A binder for this archaeal elongation factor EFG domain-containing protein faces a mixed surface. A helix presents nonpolar side chains beside a lysine, while the neighboring strand exposes polar backbone. The problem is to cover the nonpolar patch while compensating for the hydrogen bonds to water that burial removes.

Target sequence: MILICIEFSPFGEMVEIDAQLVLLEPIYQTTIQIPPELIKKALNLLAKYQLKVNKVFQDNEYQTLIDFFMPVRYAMDFTEDIRNKTSGRAFWQNIFHSFQPVPSDIMDTIISDIRFRKGLSW

Starting binder, 69 residues: NRVLLEFIENDIELLDKHAGVDPEKVKEYKEQLEELAEIAKANPDDEEIGDKVMDAAIRIHYKMMALLN

Folding the sequences together gives this model.
């Protein structure tokens, strides 16, 4: 998880530049390869983690590929779950994709904790 | 339900990109997927309907993969 301060102008023509603290987290682009009969289990697991499906296609008679984006903070748990749900028949590859703002519900908590520890309790 | 809708919409987009392969089948599958999407949107909290829509969408997915190969 990376802390970055990003300046925004909410109204470009009314510019007084505002400094705003925004926390970013790394995002994987993940591709999993599963037997085609297991596609439902895989899609349900993606729904459990509220992950965005990018692409689903059958690569060949024996494999379906699912491409999606996943925050790195989920990677360990997701990997364990997909291995269990597929009885070890899934393969996956994680490639760093981007940094994205953390969800708003956790951002305020993390920002408050950082400000409190640094004596910026405002 | 969001992943279900994303799955259906991605398949519709794929059909739009490959409409020239078999236009009649592409139209048929697209209409079926659009109907499934509407059913899912109309019943967002119904797990049984969502499960049945998912099963139907998966069946169409593999039919269209066989067509587009």

All structures and effects described here are model predictions, plausible but untested by experiment.

At the start, binder helix 1 sets Val3 and Phe7 against the patch around target Leu43, while its Glu6 and Asn10 hydrogen-bond to the target backbone. Helix 3 surrounds target Lys40 with Asp51, Met54, Asp55 and Ile58, and reaches the strand with His61, Tyr62 and Met65. Each candidate makes one or more swaps in the working design, the best binder so far.

## Candidate 1: Asn10→Tyr

Carrying Asn10→Tyr, the binder is predicted to attach far less firmly. Asparagine hydrogen-bonds to the backbone of target Asn54, whereas the tyrosine variant has no reliable placement. A large ring may fit poorly so near the strand.

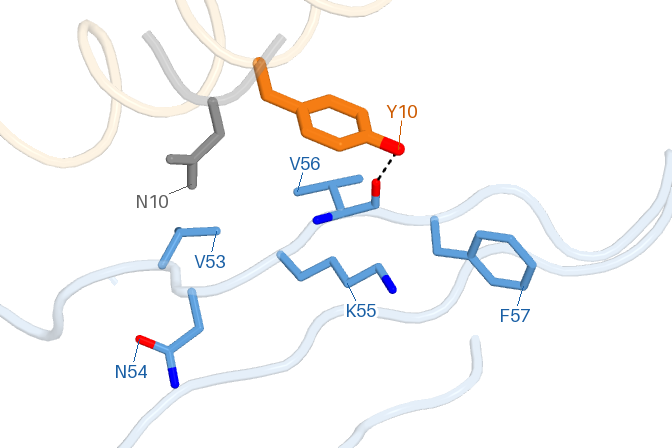
Asn10→Tyr, with the old side chain in gray, the new in orange, and target Val53 through Phe57 in blue. In every panel, a dashed line is a polar contact in that particular model; the text follows the consensus of the predictions, so the two can differ.

## Candidate 2: Glu6→Leu, Asn10→Arg, Met65→Gln

Relative to the working design, these swaps seem, in the model, to strongly disfavor complex formation. They replace two hydrogen-bonding residues and make polar a side chain that rests on target Phe57 and Gln58. No dependable arrangement emerges, and the blame cannot be apportioned.

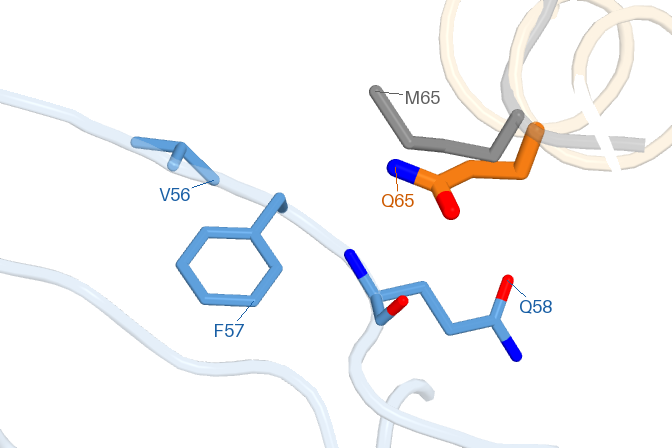
Met65→Gln, overlaid on the earlier pose, beside target Val56, Phe57 and Gln58.

## Candidate 3: Glu6→Arg, Phe7→Tyr, Asp51→Lys

If these swaps are introduced, the predicted verdict for binding is severe impairment. Binder Phe7 lies against target Ile39, Leu43 and Val56, and binder Asp51 pairs with target Lys40. A buried hydroxyl or either charge reversal could be costly, but the new contacts are uncertain.

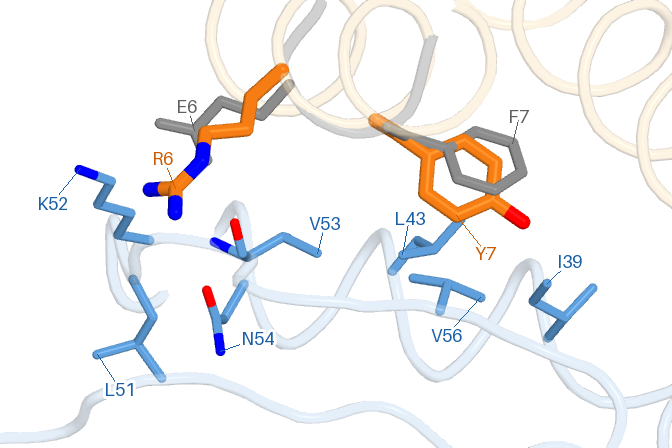
Phe7→Tyr and Glu6→Arg, overlaid on the earlier pose, near target Ile39, Leu43, Lys52 and Val56.

## Candidate 4: Val3→Pro

With Val3→Pro, the binder is expected to hold much less firmly. Valine nestles among target Leu43, Leu46, Ala47 and Val53; proline cannot be placed with confidence. Its ring constrains the backbone and may distort this packing.

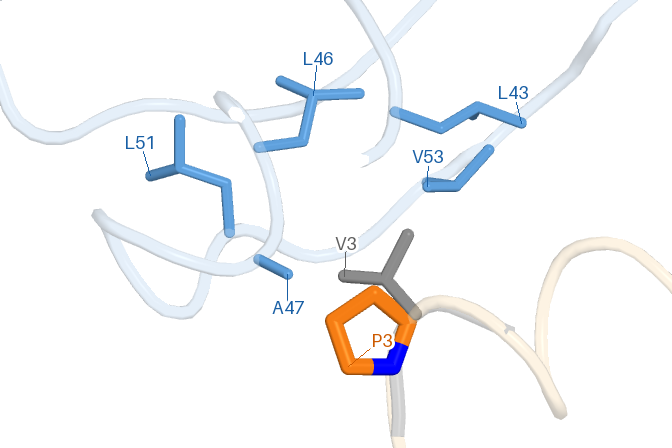
Val3→Pro, overlaid on the earlier pose, among target Leu43, Leu46, Ala47 and Val53.

## Candidate 5: Asp51→Arg

Compared with the working design, Asp51→Arg is computed to disfavor the complex heavily. The binder's aspartate forms a salt bridge with target Lys40. Arginine would put like charges together, which probably explains why no convincing bound position remains.

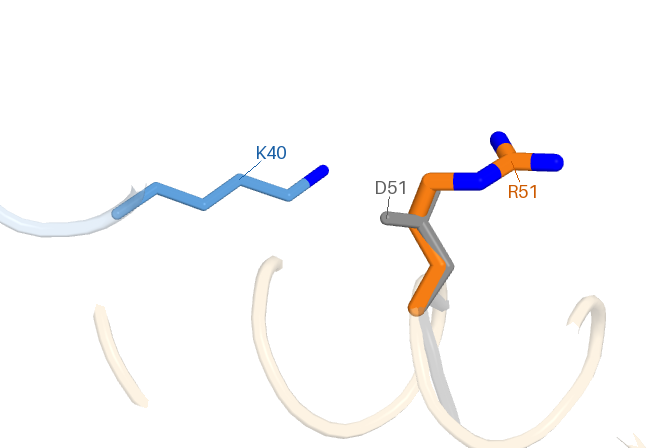
Asp51→Arg, overlaid on the earlier pose, beside target Lys40.

## Candidate 6: Glu6→His

For Glu6→His, the modelled verdict is a large impairment of binding. Glutamate lies along target Lys52 and hydrogen-bonds to the backbone of target Val53. The variant's position is unresolved; perhaps a rigid ring cannot reproduce that bond.

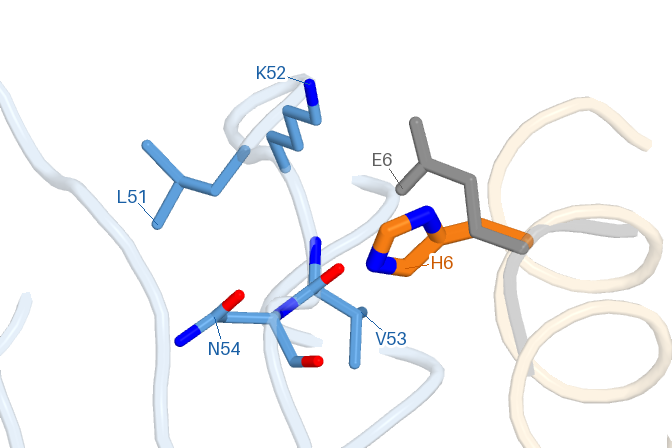
Glu6→His, overlaid on the earlier pose, near target Leu51 through Asn54.

## Candidate 7: Asn10→His

Carrying Asn10→His, the binder is predicted to attach less firmly. No trustworthy contact replaces the backbone bond to target Asn54. The penalty is milder than with the larger tyrosine, consistent with limited room here.

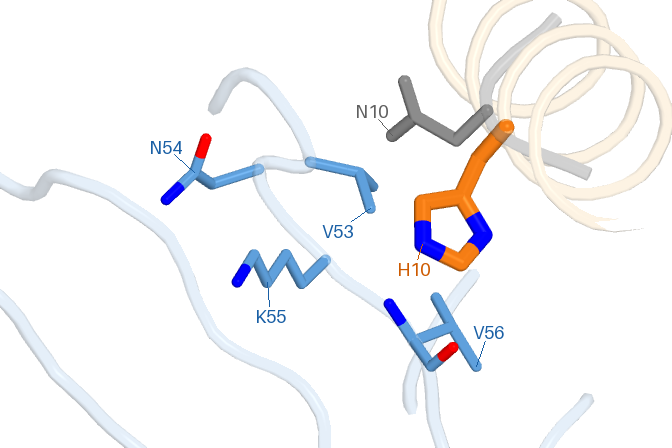
Asn10→His beside target Val53 through Val56.

## Candidate 8: Tyr62→Arg

Relative to the working design, Tyr62→Arg is predicted to strongly favor complex formation. Tyrosine touches target Pro36, Ile39 and Gln58, and hydrogen-bonds to target Thr64 and the Pro36 backbone. Arginine keeps only the packing against Pro36.

Elsewhere, binder Phe7 loses target Ile39, while binder Asn10 moves its backbone bond from target Asn54 to Val56 and settles against target Lys55 and Val56. Removing the ring may let the binder reseat, although the local contacts do not explain the gain. This becomes the working design.

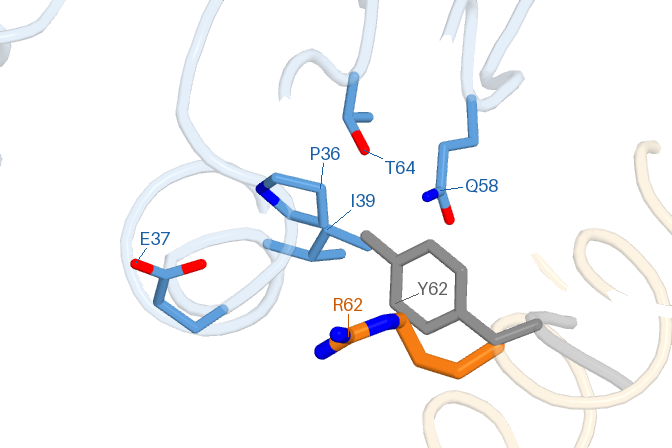
Tyr62→Arg among target Pro36, Glu37, Ile39, Gln58 and Thr64.

## Candidate 9: Glu6→Leu, Asp51→Glu, His61→Arg

If these swaps are made, binding is expected to be greatly impaired. Leucine's side chain cannot hydrogen-bond to target Val53, glutamate lengthens the partner of target Lys40, and arginine brings charge to target Val56. With the bound geometry uncertain, any of them could be responsible.

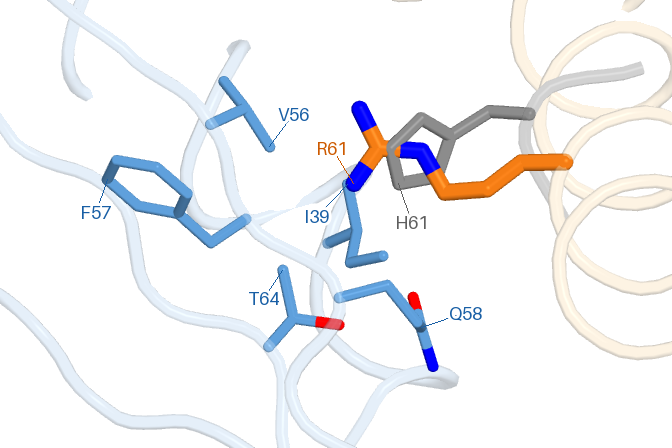
His61→Arg near target Ile39, Val56, Phe57 and Gln58.

## Candidate 10: Met54→Val

Bearing Met54→Val, the modelled binder attaches far less firmly. Methionine reaches target Lys40 and Leu43, but the variant finds no secure seat. Valine is shorter and less suited to a helix, and either property may matter.

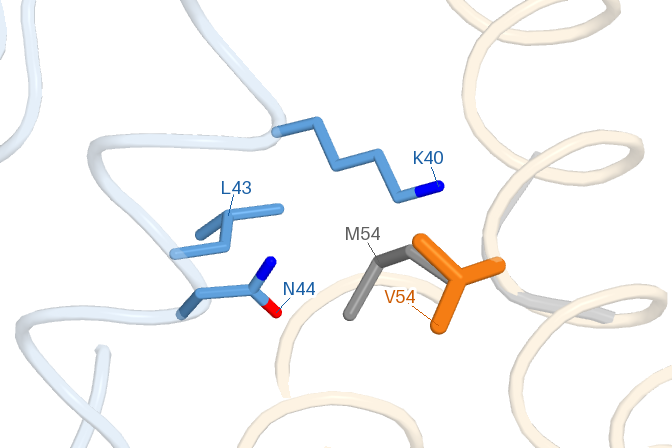
Met54→Val, overlaid on the earlier pose, beside target Lys40, Leu43 and Asn44.

## Candidate 11: Glu6→Ser

Against the working design, Glu6→Ser is computed to favor complex formation. Serine keeps the contact with target Lys52 and the backbone bond to target Val53, and now also packs against that valine. Binder Phe7 regains target Ile39 and binder Ile58 reaches target Leu43, though binder Met54 loses target Lys40. A short hydroxyl side chain plausibly permits a closer fit. The swap joins Arg62 in the working design.

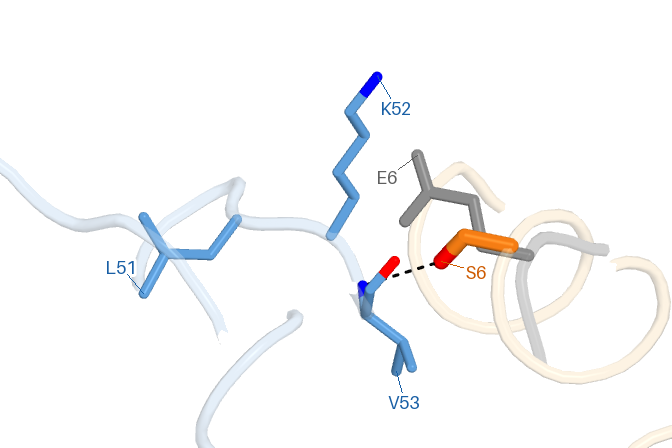
Glu6→Ser beside target Leu51, Lys52 and Val53.

## Candidate 12: Arg62→Ser

If Arg62→Ser is introduced, the predicted verdict is essentially no change in binding. By now arginine only grazes target Pro36 and Glu37, and serine makes no lasting contact. This suggests that the earlier gain owes more to losing tyrosine than to acquiring arginine. Binder Arg62 stays.

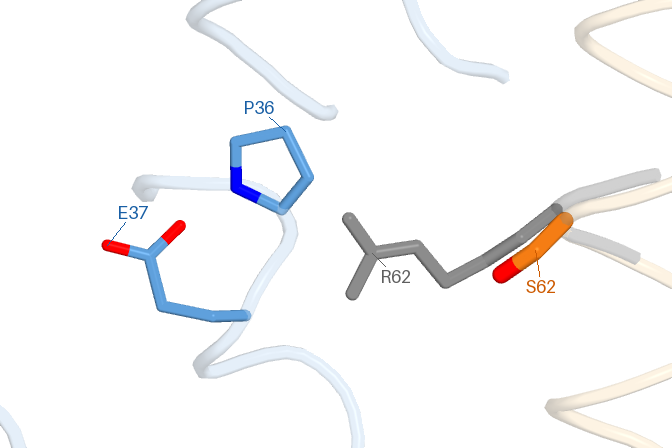
Arg62→Ser near target Pro36 and Glu37.

## Candidate 13: Asn10→Asp

Carrying Asn10→Asp, the binder is expected to attach with about equal firmness. Aspartate retains the contact with target Lys55 and the backbone bond to target Val56, but no longer packs against the latter; binder Leu14 picks up target Phe57. Similar size and hydrogen bonding probably make the exchange neutral, and it is not kept.

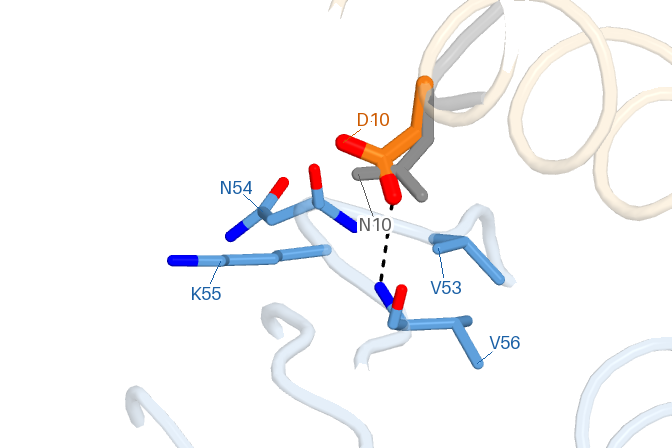
Asn10→Asp beside target Val53 through Val56.

## Candidate 14: Val3→Ile, Asp51→Tyr, Ile58→Val

Relative to the working design, this trio appears in the model to sharply disfavor the complex. It adds bulk near target Leu46, removes a salt bridge to target Lys40, and shortens the side chain covering target Ile39, Lys40 and Leu43. The variant cannot be reliably positioned, nor the three effects separated.

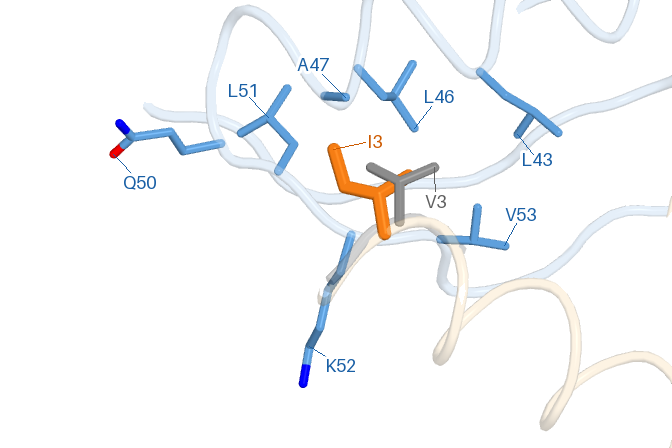
Val3→Ile, overlaid on the earlier pose, among target Leu43, Leu46, Ala47 and Leu51.

## Candidate 15: Arg2→Gln, Asp51→Trp, Ile58→Asp

With these swaps, the computed verdict for binding is severe impairment. Binder Arg2 hydrogen-bonds to the backbone of target Gln50, but what glutamine does is unclear, as the variant has no well-defined placement. Losing a salt bridge to target Lys40 and burying a carboxylate against target Ile39 and Leu43 could also contribute.

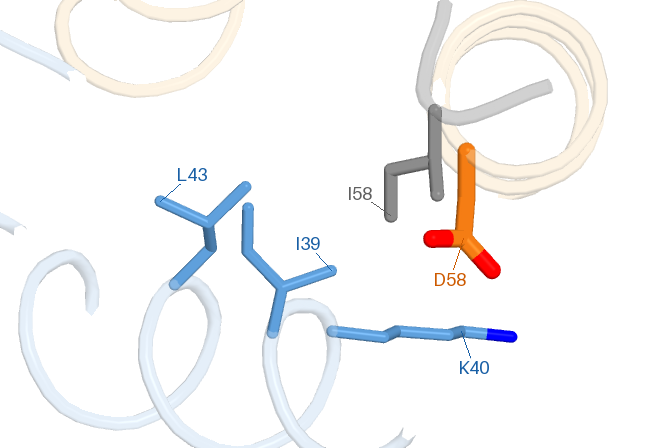
Ile58→Asp beside target Ile39, Lys40 and Leu43.

## Candidate 16: Val3→Thr, Asn10→Val, Asp11→Asn

Carrying these swaps, the binder is predicted to attach more firmly. Threonine, shaped much like valine, preserves the packing against target Leu43, Leu46 and Ala47 and adds hydrogen bonds to the backbone of target Leu46, Ala47 and Leu51. Binder Val10 gives up asparagine's contacts with target Lys55 and Val56, including the backbone bond, to rest on target Val53 and Asn54. Binder residue 11 merely brushes target Val56 before and after.

The new hydrogen bonds are an attractive explanation, but none of these swaps is tested alone. All are kept.

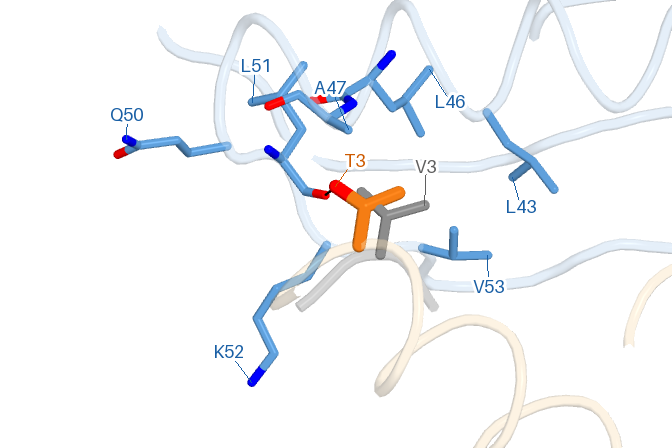
Val3→Thr among target Leu43, Leu46, Ala47 and Leu51.

## What the target asks of a binder

Candidate 16 is the best overall, combining Val3→Thr, Glu6→Ser, Asn10→Val, Asp11→Asn and Tyr62→Arg. Its predicted binding is far better than that of the starting design, and its interface is modelled with confidence.

Final sequence: NRTLLSFIEVNIELLDKHAGVDPEKVKEYKEQLEELAEIAKANPDDEEIGDKVMDAAIRIHRKMMALLN

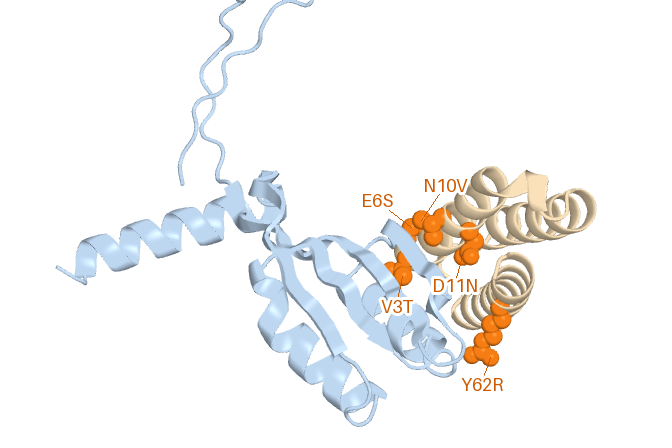
The final complex, with the target in pale blue, the binder in pale orange, and side chains changed from the start as orange spheres.

The predictions favor a nonpolar center, with binder Phe7, Met54 and Ile58 gathered on target Leu43 and its neighbors, and binder His61 and Met65 extending the cover along the strand. Beside it, they favor acidic partners for target Lys40, supplied by binder Asp51 and Asp55, although only Asp51 is varied.

Where helix 1 meets the target backbone, compact side chains fare best: threonine at binder position 3, supported only in combination, serine at 6, and asparagine, aspartate or, again in combination, valine at 10. Binder position 62 seems to need little contact, with arginine and serine serving about equally.

The predictions argue against proline at binder position 3, histidine at 6, aromatic rings at 10, positive charge at 51, valine at 54 and tyrosine at 62.